# Fitting a nanobody to an aminopeptidase P family domain

How does a binder grip a helix whose small and hydrophobic side chains lie among charged ones, next to a polar loop? It has to cover the nonpolar surface while leaving charged groups either a partner or access to water. That is the problem posed by this site on an aminopeptidase P family N-terminal domain-containing protein from Hyphomicrobiales.

Target sequence: MTQPPPFPPPFPVDEYCSRLAALRIIMAERQINLLIVDQFEHMVYFSGYRSTAATYQALLIPLDQQPVAVIRALDAPIFAEKSWFADHVAYADNENPIKVVTETIKARGF

Starting nanobody (VHH): QVQLQESGGGLVQAGGSLRLSCAASGSSISGDLAGWYRQAPGKQREFVAISHEDRTVYAGSVKGRFTISRDNAKNTVYLQMNSLEPEDTAVYYCNVLDSEYAYWGQGTQVTVSA

Modelled complex:
């Protein structure tokens, strides 16, 4: 990348890959195929994205696929800037974010 | 401190096989979490396989075709890749995580031609 943002990302991509690898070993041990991460500090830990939204946002972390975030549409540009992974589903303010999560889980085959 | 060197990449036709090696030096990697990742041009790095003790996890796209393994006597991690497809074309990186640090190799190119 040619220029970092005004606040550099907390950690390089390699660090987030390692955090996910450790998590996936624990998920496999406990027979968990999908982890939904919706606490702000945990979302930062696994993605680098700090949510400031008043509405529900989450990371969906499947055992054997790439993660995807469910993000408020107005915050999607910030997610794209701060997160080491890009895949997300944006919801409009008139949508129910819980329904978007459940629909995303079904659509991605989680 | 651990240093990792990947080898075994190259050009192979679809349906073929390759075995990647990741030789570690500096310290034993026995007991550490080890993994393989790949990155195709213009795409984000994605995990391929990870292993710790008796646990393995494979990305769904490679399950059944790729196998991660270790040889602790050689301090080396392997990735056996069978039934290769053009979509497997990428730079492949190995990674080792101990309790404090993640170590990465420089990568080895795998190219699968139709």
């Amino acid at each position: 990348m040619t220029q970092p943002p005004p606040f550099p990302p907390p950690f390089p991509v390699d660090e987030y890959c390692s955090r996910l690898a450790a998590l996936r070993i624990i998920m496999a041990e406990r027979q968990i195929n999908l982890l939904i991460v919706d606490q702000f500090e945990h979302m930062v830990y696994f993605s680098g994205y700090r949510s400031t939204a008043a509405t529900y946002q989450a990371l969906l972390i499947p055992l054997d696929q790439q993660p995807v975030a469910v993000i408020r549409a107005l915050d999607a540009p910030i997610f794209a800037e701060k997160s080491w992974f890009a895949d997300h589903v944006a919801y409009a303010d008139n949508e129910n974010p819980i329904k978007v999560v459940t629909e995303t889980i079904k659509a991605r085959g989680f | 401190q651990v240093q990792l060197q990947e080898s075994g990449g190259g050009l192979v036709q679809a349906g073929g096989s390759l075995r990647l090696s990741c030789a570690a030096s500096g310290s034993s990697i026995s007991g550490d979490l080890a993994g393989w990742y790949r990155q195709a041009p213009g795409k984000q790095r994605e995990f391929v396989a990870i292993s710790h003790e008796d646990r393995t996890v494979y990305a769904g796209s490679v399950k059944g075709r790729f196998t991660i393994s270790r040889d602790n006597a050689k301090n080396t991690v392997y990735l056996q890749m069978n039934s290769l497809e053009p979509e497997d074309t990428a730079v492949y990186y190995c990674n080792v995580l101990d309790s404090e640090y993640a170590y990465w190799g420089q990568g080895t190119q795998v190219t699968v031609s139709a």

All structures and outcomes here are computed predictions, and none has been checked by experiment. Residues are numbered sequentially along each chain, not by an antibody scheme. Each variant is made from and compared with the reference, the best design so far.

## A102I

What happens when A102I enlarges a CDR3 side chain? The modelled interface deteriorates sharply. Binder Ala102 only grazes target Ser18, and with isoleucine there the nanobody cannot be placed reliably. The branched side chain may crowd the helix, though the original light contact does little to explain so large a loss.

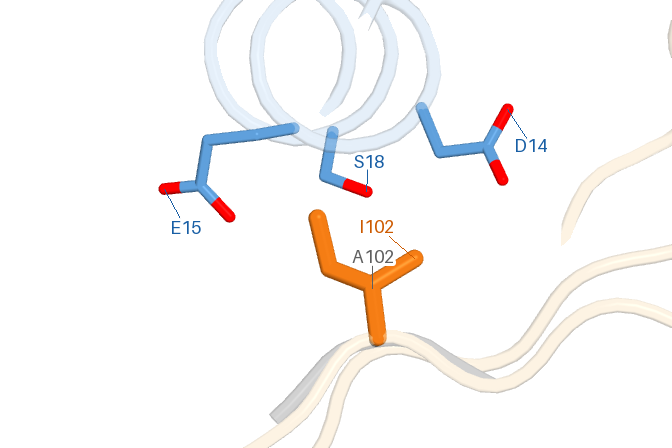
A102I laid onto the reference pose near target Asp14, Glu15 and Ser18, with the old side chain gray, the new one orange and target residues blue. Only one of the repeated predictions is pictured each time, with dashes for its possible hydrogen bonds; some don't hold up in repeat predictions, and the text doesn't count them.

## A59H

How does A59H, in CDR2, fare? The modelled interface improves, and this variant becomes the reference. Alanine scarcely reaches target Asp64, whereas histidine lies against both Asp64 and Gln65. A larger, polar ring plausibly suits this polar loop.

Elsewhere, binder Phe47 gains contact with target Gln65 and a backbone hydrogen bond to Gln66, while binder Val57 reaches target Arg24. The salt bridge from binder Lys63 to target Asp64 is lost.

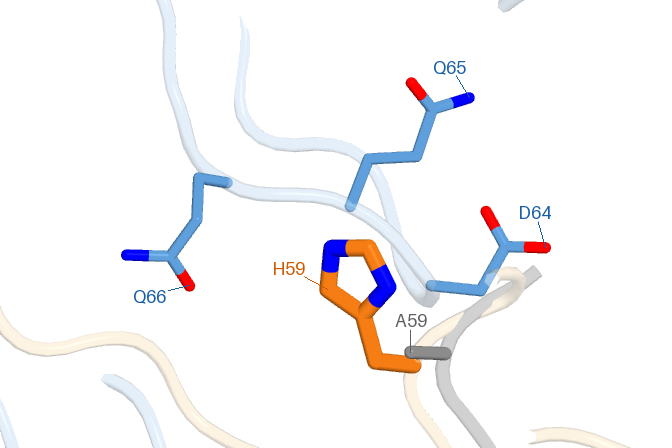
A59H beside target Asp64, Gln65 and Gln66.

## L33M

Does L33M, in CDR1, make a difference? The modelled interface is essentially unchanged, so leucine stays. Both side chains cover target Ala21, Ala22 and Ile25. Methionine is more flexible but similar in size and also nonpolar, so it probably does the same job.

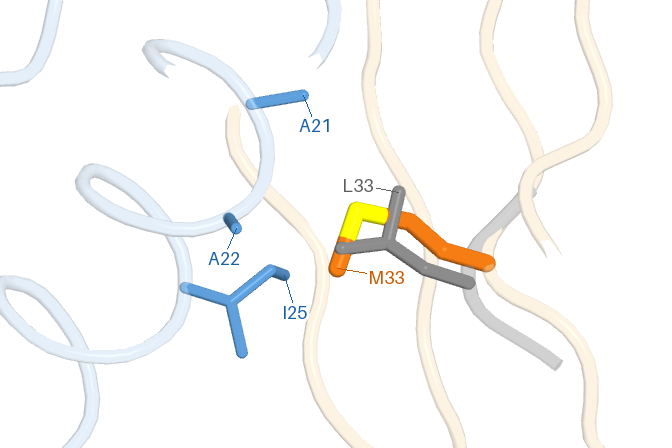
L33M beside target Ala21, Ala22 and Ile25.

## L33W

What about L33W at the same position? This time the modelled interface deteriorates severely. Where leucine rests on target Ala21, Ala22 and Ile25, tryptophan yields no dependable binding arrangement. Its broad, rigid double ring may not fit against this stretch of helix.

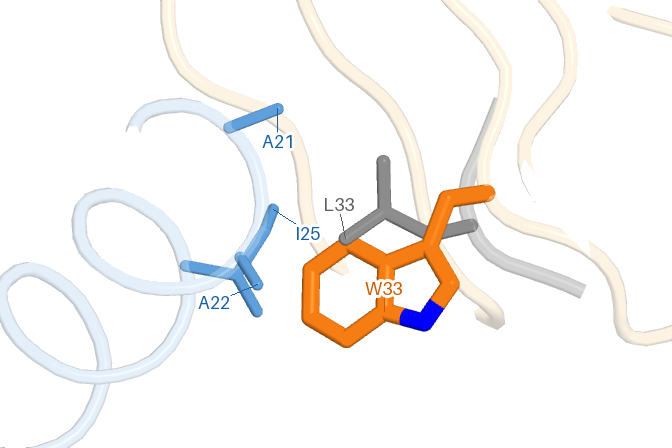
L33W with target Ala21, Ala22 and Ile25.

## Y103V

What follows when Y103V removes an aromatic ring from CDR3? The modelled interface holds level, and the reference stands. Neither tyrosine nor valine touches the target consistently, which suggests that the ring contributes little to recognition.

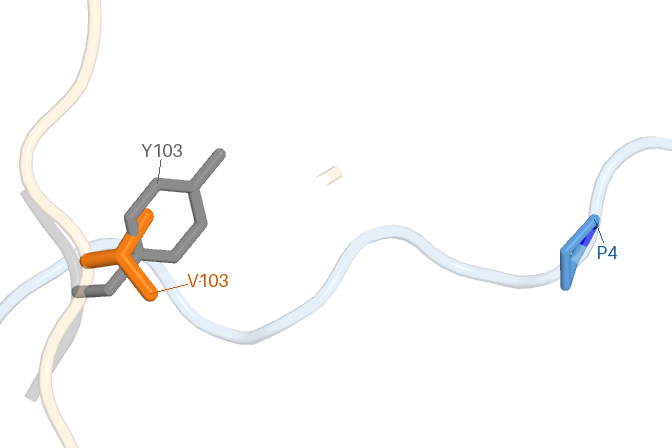
Y103V shown with target Pro4.

## Y101L

How does Y101L, also in CDR3, compare? It leaves the modelled interface much as it was and is not kept. Binder position 101 has no lasting target contact before or after, so leucine apparently finds no hydrophobic partner there.

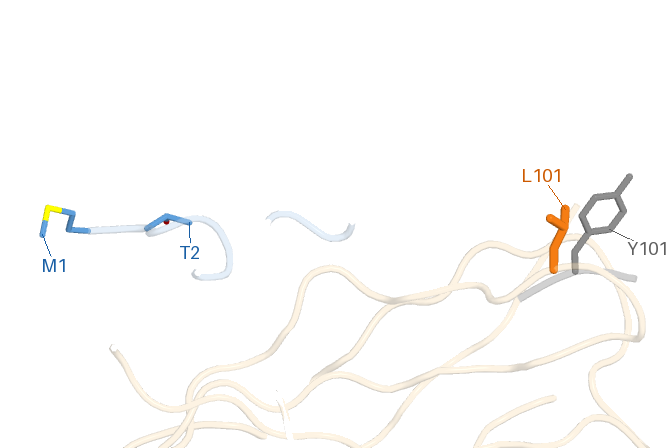
Y101L shown with target Met1 and Thr2.

## I50G/N95V/Y103E

What does I50G/N95V/Y103E do across CDR2 and CDR3? The modelled interface deteriorates greatly, leaving the nanobody's placement uncertain. In the reference, binder Ile50 sits against target Ala21, Arg24 and Ile25. Binder Asn95 just brushes target Ser18, and binder Tyr103 has no regular partner.

Glycine removes the whole side chain at position 50 and loosens the backbone. That is a plausible cause, but its effect cannot be separated from those of the other mutations.

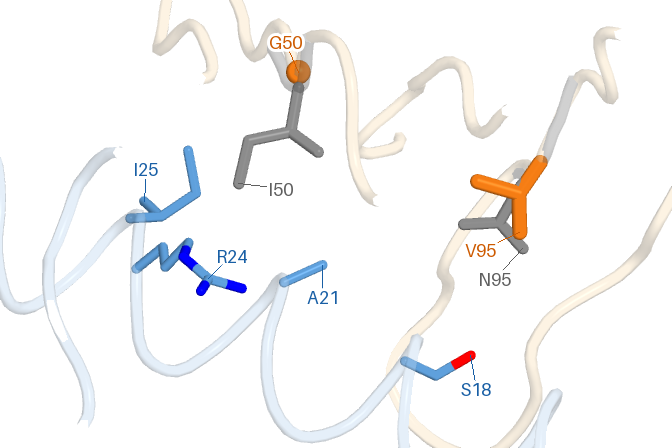
I50G/N95V laid onto the reference pose near target Ser18, Ala21, Arg24 and Ile25.

## I50V

And if I50V shortens that side chain by one carbon? The modelled interface fares about the same, and isoleucine is retained. Valine keeps the contact with target Ala21 but no longer reaches Arg24 or Ile25. A compact, branched hydrophobic group over Ala21 may therefore be sufficient.

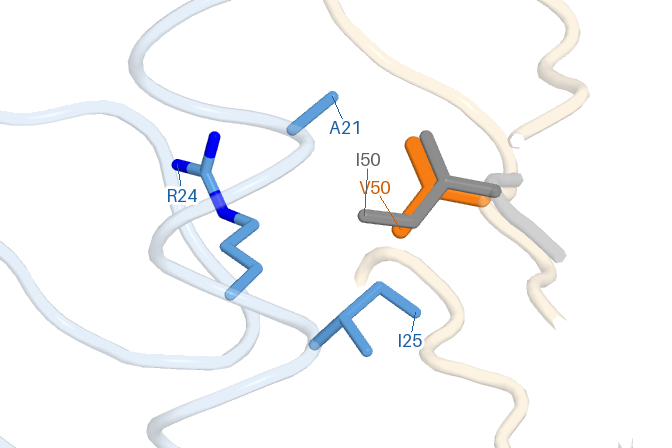
I50V beside target Ala21, Arg24 and Ile25.

## L33Y

What comes of placing a phenol ring in CDR1 with L33Y? There is no clear change in the quality of the modelled interface, so the reference keeps leucine. Tyrosine covers the same target residues, Ala21, Ala22 and Ile25, suggesting that tryptophan's difficulty is size or shape and not aromatic character.

Meanwhile, binder Arg45 loses its salt bridge with target Asp14 and meets target Phe11, and binder Val57 gains contact with target Ile25. These changes may offset one another.

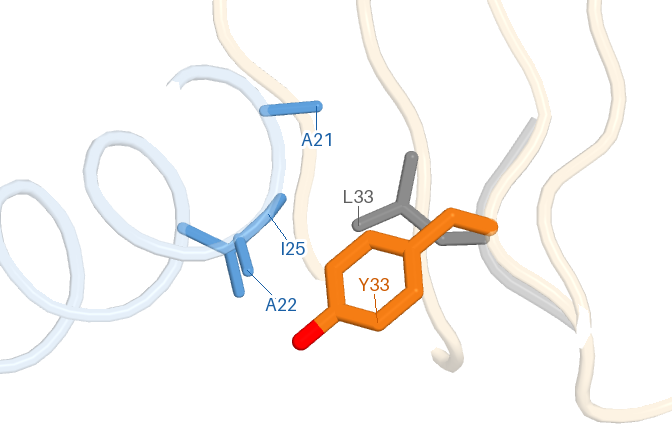
L33Y beside target Ala21, Ala22 and Ile25.

## I50H/R55S/V57L

How does the design respond to I50H/R55S/V57L, all in CDR2? A steep deterioration of the modelled interface follows, with no trustworthy pose. In the reference, binder Ile50 covers target Ala21, Arg24 and Ile25, and binder Val57 meets target Arg24 and Leu63. Binder Arg55 lies along target Ile25 and Glu29, forming a salt bridge with the latter.

A polar ring at position 50 could disturb this packing, but so could the shortened or reshaped side chains nearby. No single mutation can be blamed.

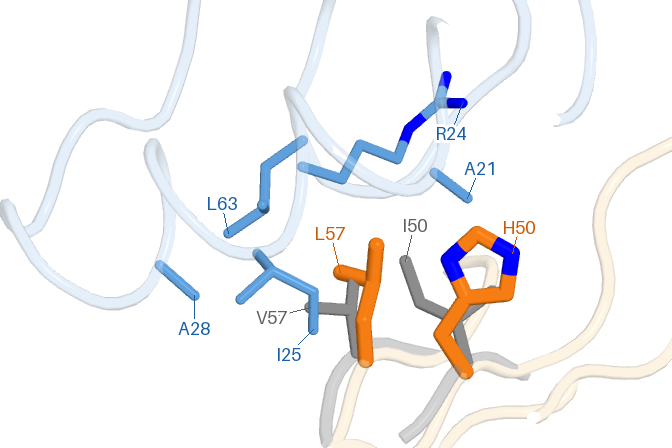
I50H/V57L laid onto the reference pose near target Ala21, Arg24, Ile25, Ala28 and Leu63.

## R55E/Y58G/Y103F

Where does R55E/Y58G/Y103F lead, reversing a charge and replacing two tyrosines? The modelled interface deteriorates, and the variant is dropped. Binder Glu55 touches target Ala28 and Glu29, giving up arginine's salt bridge and its contact with target Ile25. Binder position 58 still only skims target Asp64, and position 103 remains unengaged.

Binder Phe47 also loses its backbone hydrogen bond to target Gln66, and binder Val57 parts from target Arg24. Repulsion between the glutamates could contribute, as could a CDR2 made more flexible by glycine.

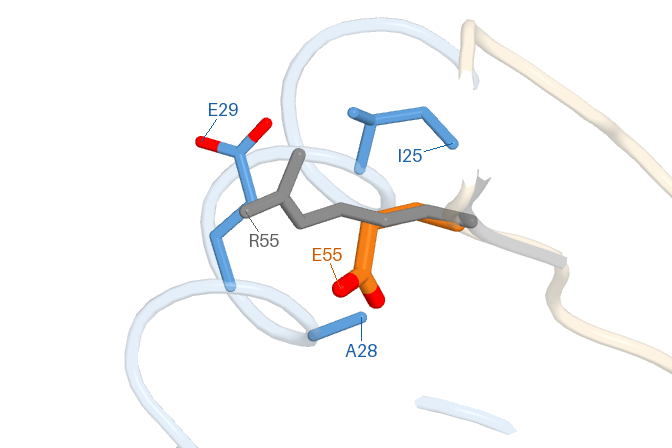
R55E beside target Ile25, Ala28 and Glu29.

## Y101D

Does it matter if Y101D adds a negative charge to CDR3? The modelled interface neither improves nor deteriorates appreciably, and tyrosine stays. Like tyrosine and leucine, aspartate makes no persistent target contact here, which probably explains why such different side chains are tolerated.

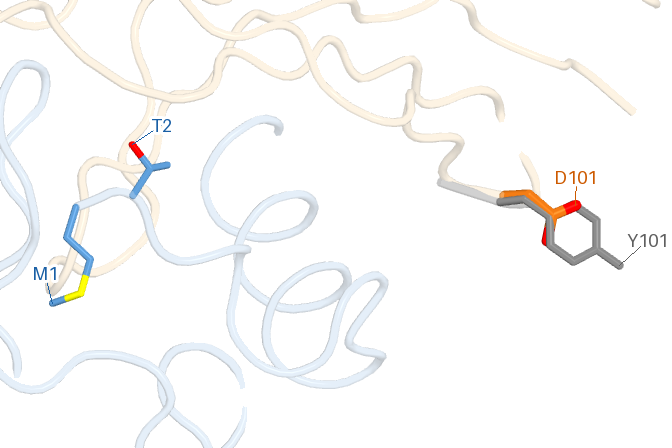
Y101D shown with target Met1 and Thr2.

## I50W

What is the effect of I50W, in CDR2? The modelled interface deteriorates drastically. Isoleucine fits against target Ala21, Arg24 and Ile25, but the tryptophan variant has no reliable placement. The likely reason is that an indole needs more room than the helix leaves.

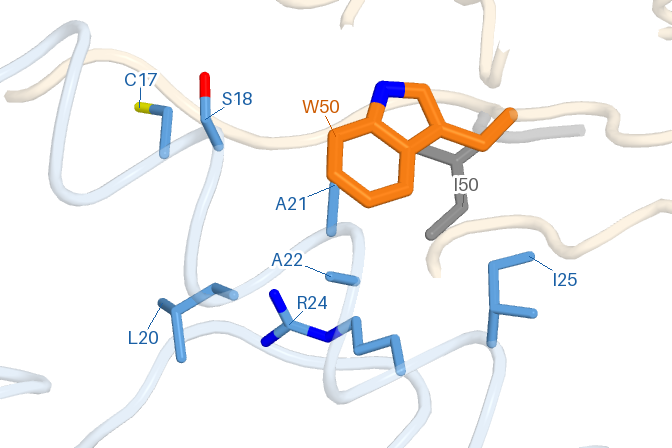
I50W laid onto the reference pose, with target residues including Ala21, Arg24 and Ile25.

## I50Y

How does a single ring do there, in I50Y? Again the modelled interface deteriorates heavily. Isoleucine's packing on the target helix gives way to an uncertain pose. Since valine is tolerated and both aromatics are not, binder position 50 appears to have a tight size limit.

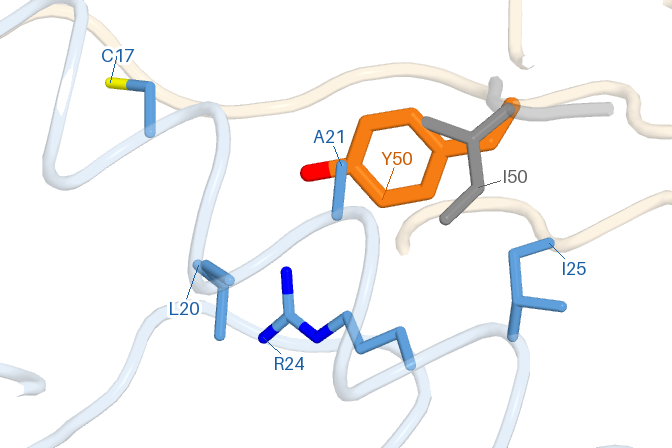
I50Y with target Cys17, Leu20, Ala21, Arg24 and Ile25.

## R55T

What happens when R55T puts a short, neutral side chain in CDR2? The modelled interface improves, giving a new reference that carries A59H/R55T. Threonine keeps arginine's contacts with target Ile25 and Glu29, although the salt bridge disappears, as does the backbone hydrogen bond from binder Phe47 to target Gln66.

The contacts alone do not explain the gain. Perhaps threonine's methyl and hydroxyl suit this boundary between nonpolar and charged surface without the cost of immobilizing a long arginine.

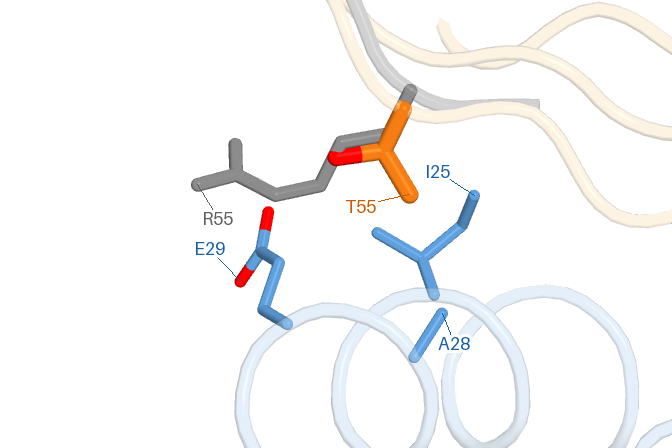
R55T beside target Ile25, Ala28 and Glu29.

## L33Y/T56S/L97F

What results from L33Y/T56S/L97F, with a mutation in each CDR? The modelled interface improves, and all three pass into the reference. Binder Leu97 rests only on target Ser18, while Phe97 extends across Ser18, Ala21 and Ala22. Binder Tyr33 retains target Ala22 and Ile25 but not Ala21, and binder position 56 makes no sustained contact in either form. Binder Thr55 also gains a hydrogen bond to target Glu29, and binder Val57 reaches target Ile25.

Small helix residues plausibly offer a flat bed for phenylalanine, and L33Y alone is neutral in an earlier reference. However, L97F is not tried alone, so the gain belongs to the combination.

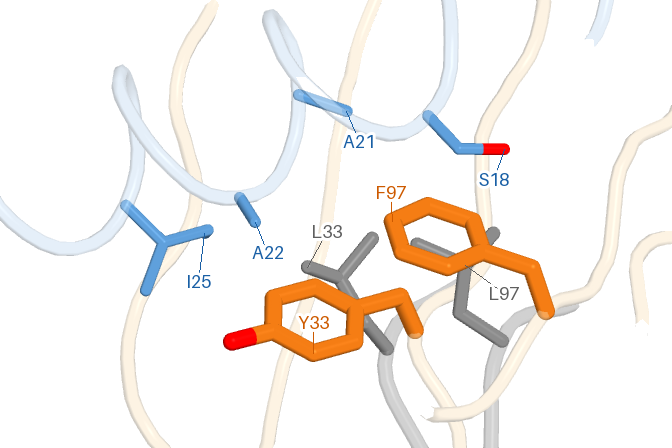
L33Y/L97F beside target Ser18, Ala21, Ala22 and Ile25.

## F97W

What if F97W enlarges that CDR3 ring? The modelled interface deteriorates, so phenylalanine remains. Tryptophan touches the same target residues, Ser18, Ala21 and Ala22, but the nanobody shifts position. Accommodating the extra bulk may compromise the fit elsewhere.

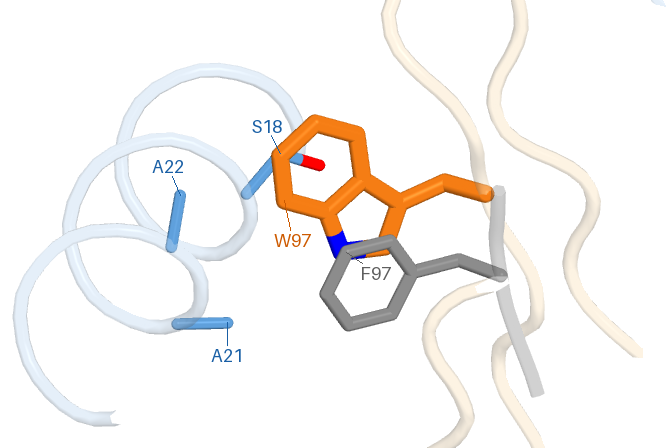
F97W beside target Ser18, Ala21 and Ala22.

## Y33R

How does Y33R, a positive charge in CDR1, turn out? With arginine the modelled interface deteriorates, and tyrosine is kept. The new side chain still meets target Ala22 but loses Ile25. A flexible, charged residue is probably a poorer cover for this nonpolar patch.

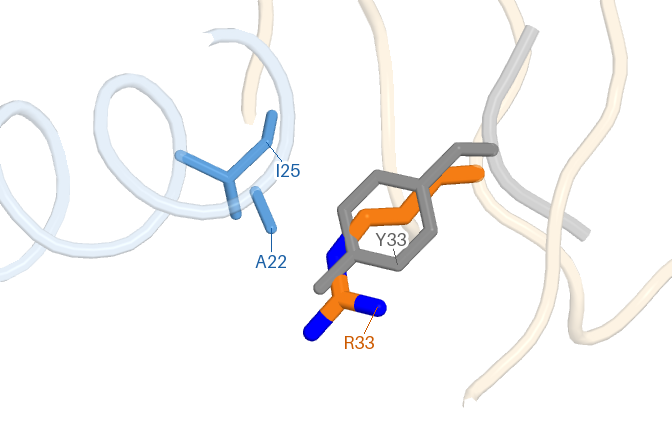
Y33R beside target Ala22 and Ile25.

## L33Y/R55T/T56S/A59H/L97F

The best design overall carries L33Y/R55T/T56S/A59H/L97F. Its modelled interface improves greatly on the starting one and is predicted with confidence.

Final sequence: QVQLQESGGGLVQAGGSLRLSCAASGSSISGDYAGWYRQAPGKQREFVAISHEDTSVYHGSVKGRFTISRDNAKNTVYLQMNSLEPEDTAVYYCNVFDSEYAYWGQGTQVTVSA

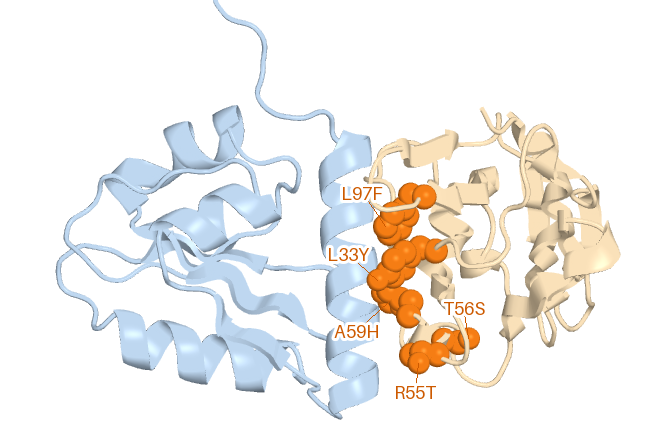
The whole final complex, with the target pale blue, the binder pale orange and side chains that differ from the start as orange spheres.

## What this target wants from a binder

The predictions favor closely sized, largely nonpolar cover for the target helix around Ala21, Ala22 and Ile25. Binder position 50 does best with compact isoleucine or valine. Position 33 accepts leucine, methionine or tyrosine, and the best design pairs Tyr33 with Phe97. Binder His52 and Val57 complete the packing around target Ile25.

At the edges, the models favor modest polar side chains: binder Thr55 beside target Glu29, and binder His59 against target Gln65. Keeping every salt bridge appears unnecessary.

The framework also carries the predicted interface, although its residues are not varied here. Binder Tyr37 and Trp104 cover target Cys17, and binder Arg45 pairs with target Asp14. Binder Glu46, Phe47 and Gly60 engage the target loop from Asp64 to Gln66. By contrast, single mutations at binder positions 101 and 103 change little.

The predictions argue against tyrosine or tryptophan at binder position 50, tryptophan or arginine at 33, tryptophan at 97 and isoleucine at 102. They favor added bulk where it reaches more of the target without displacing the nanobody.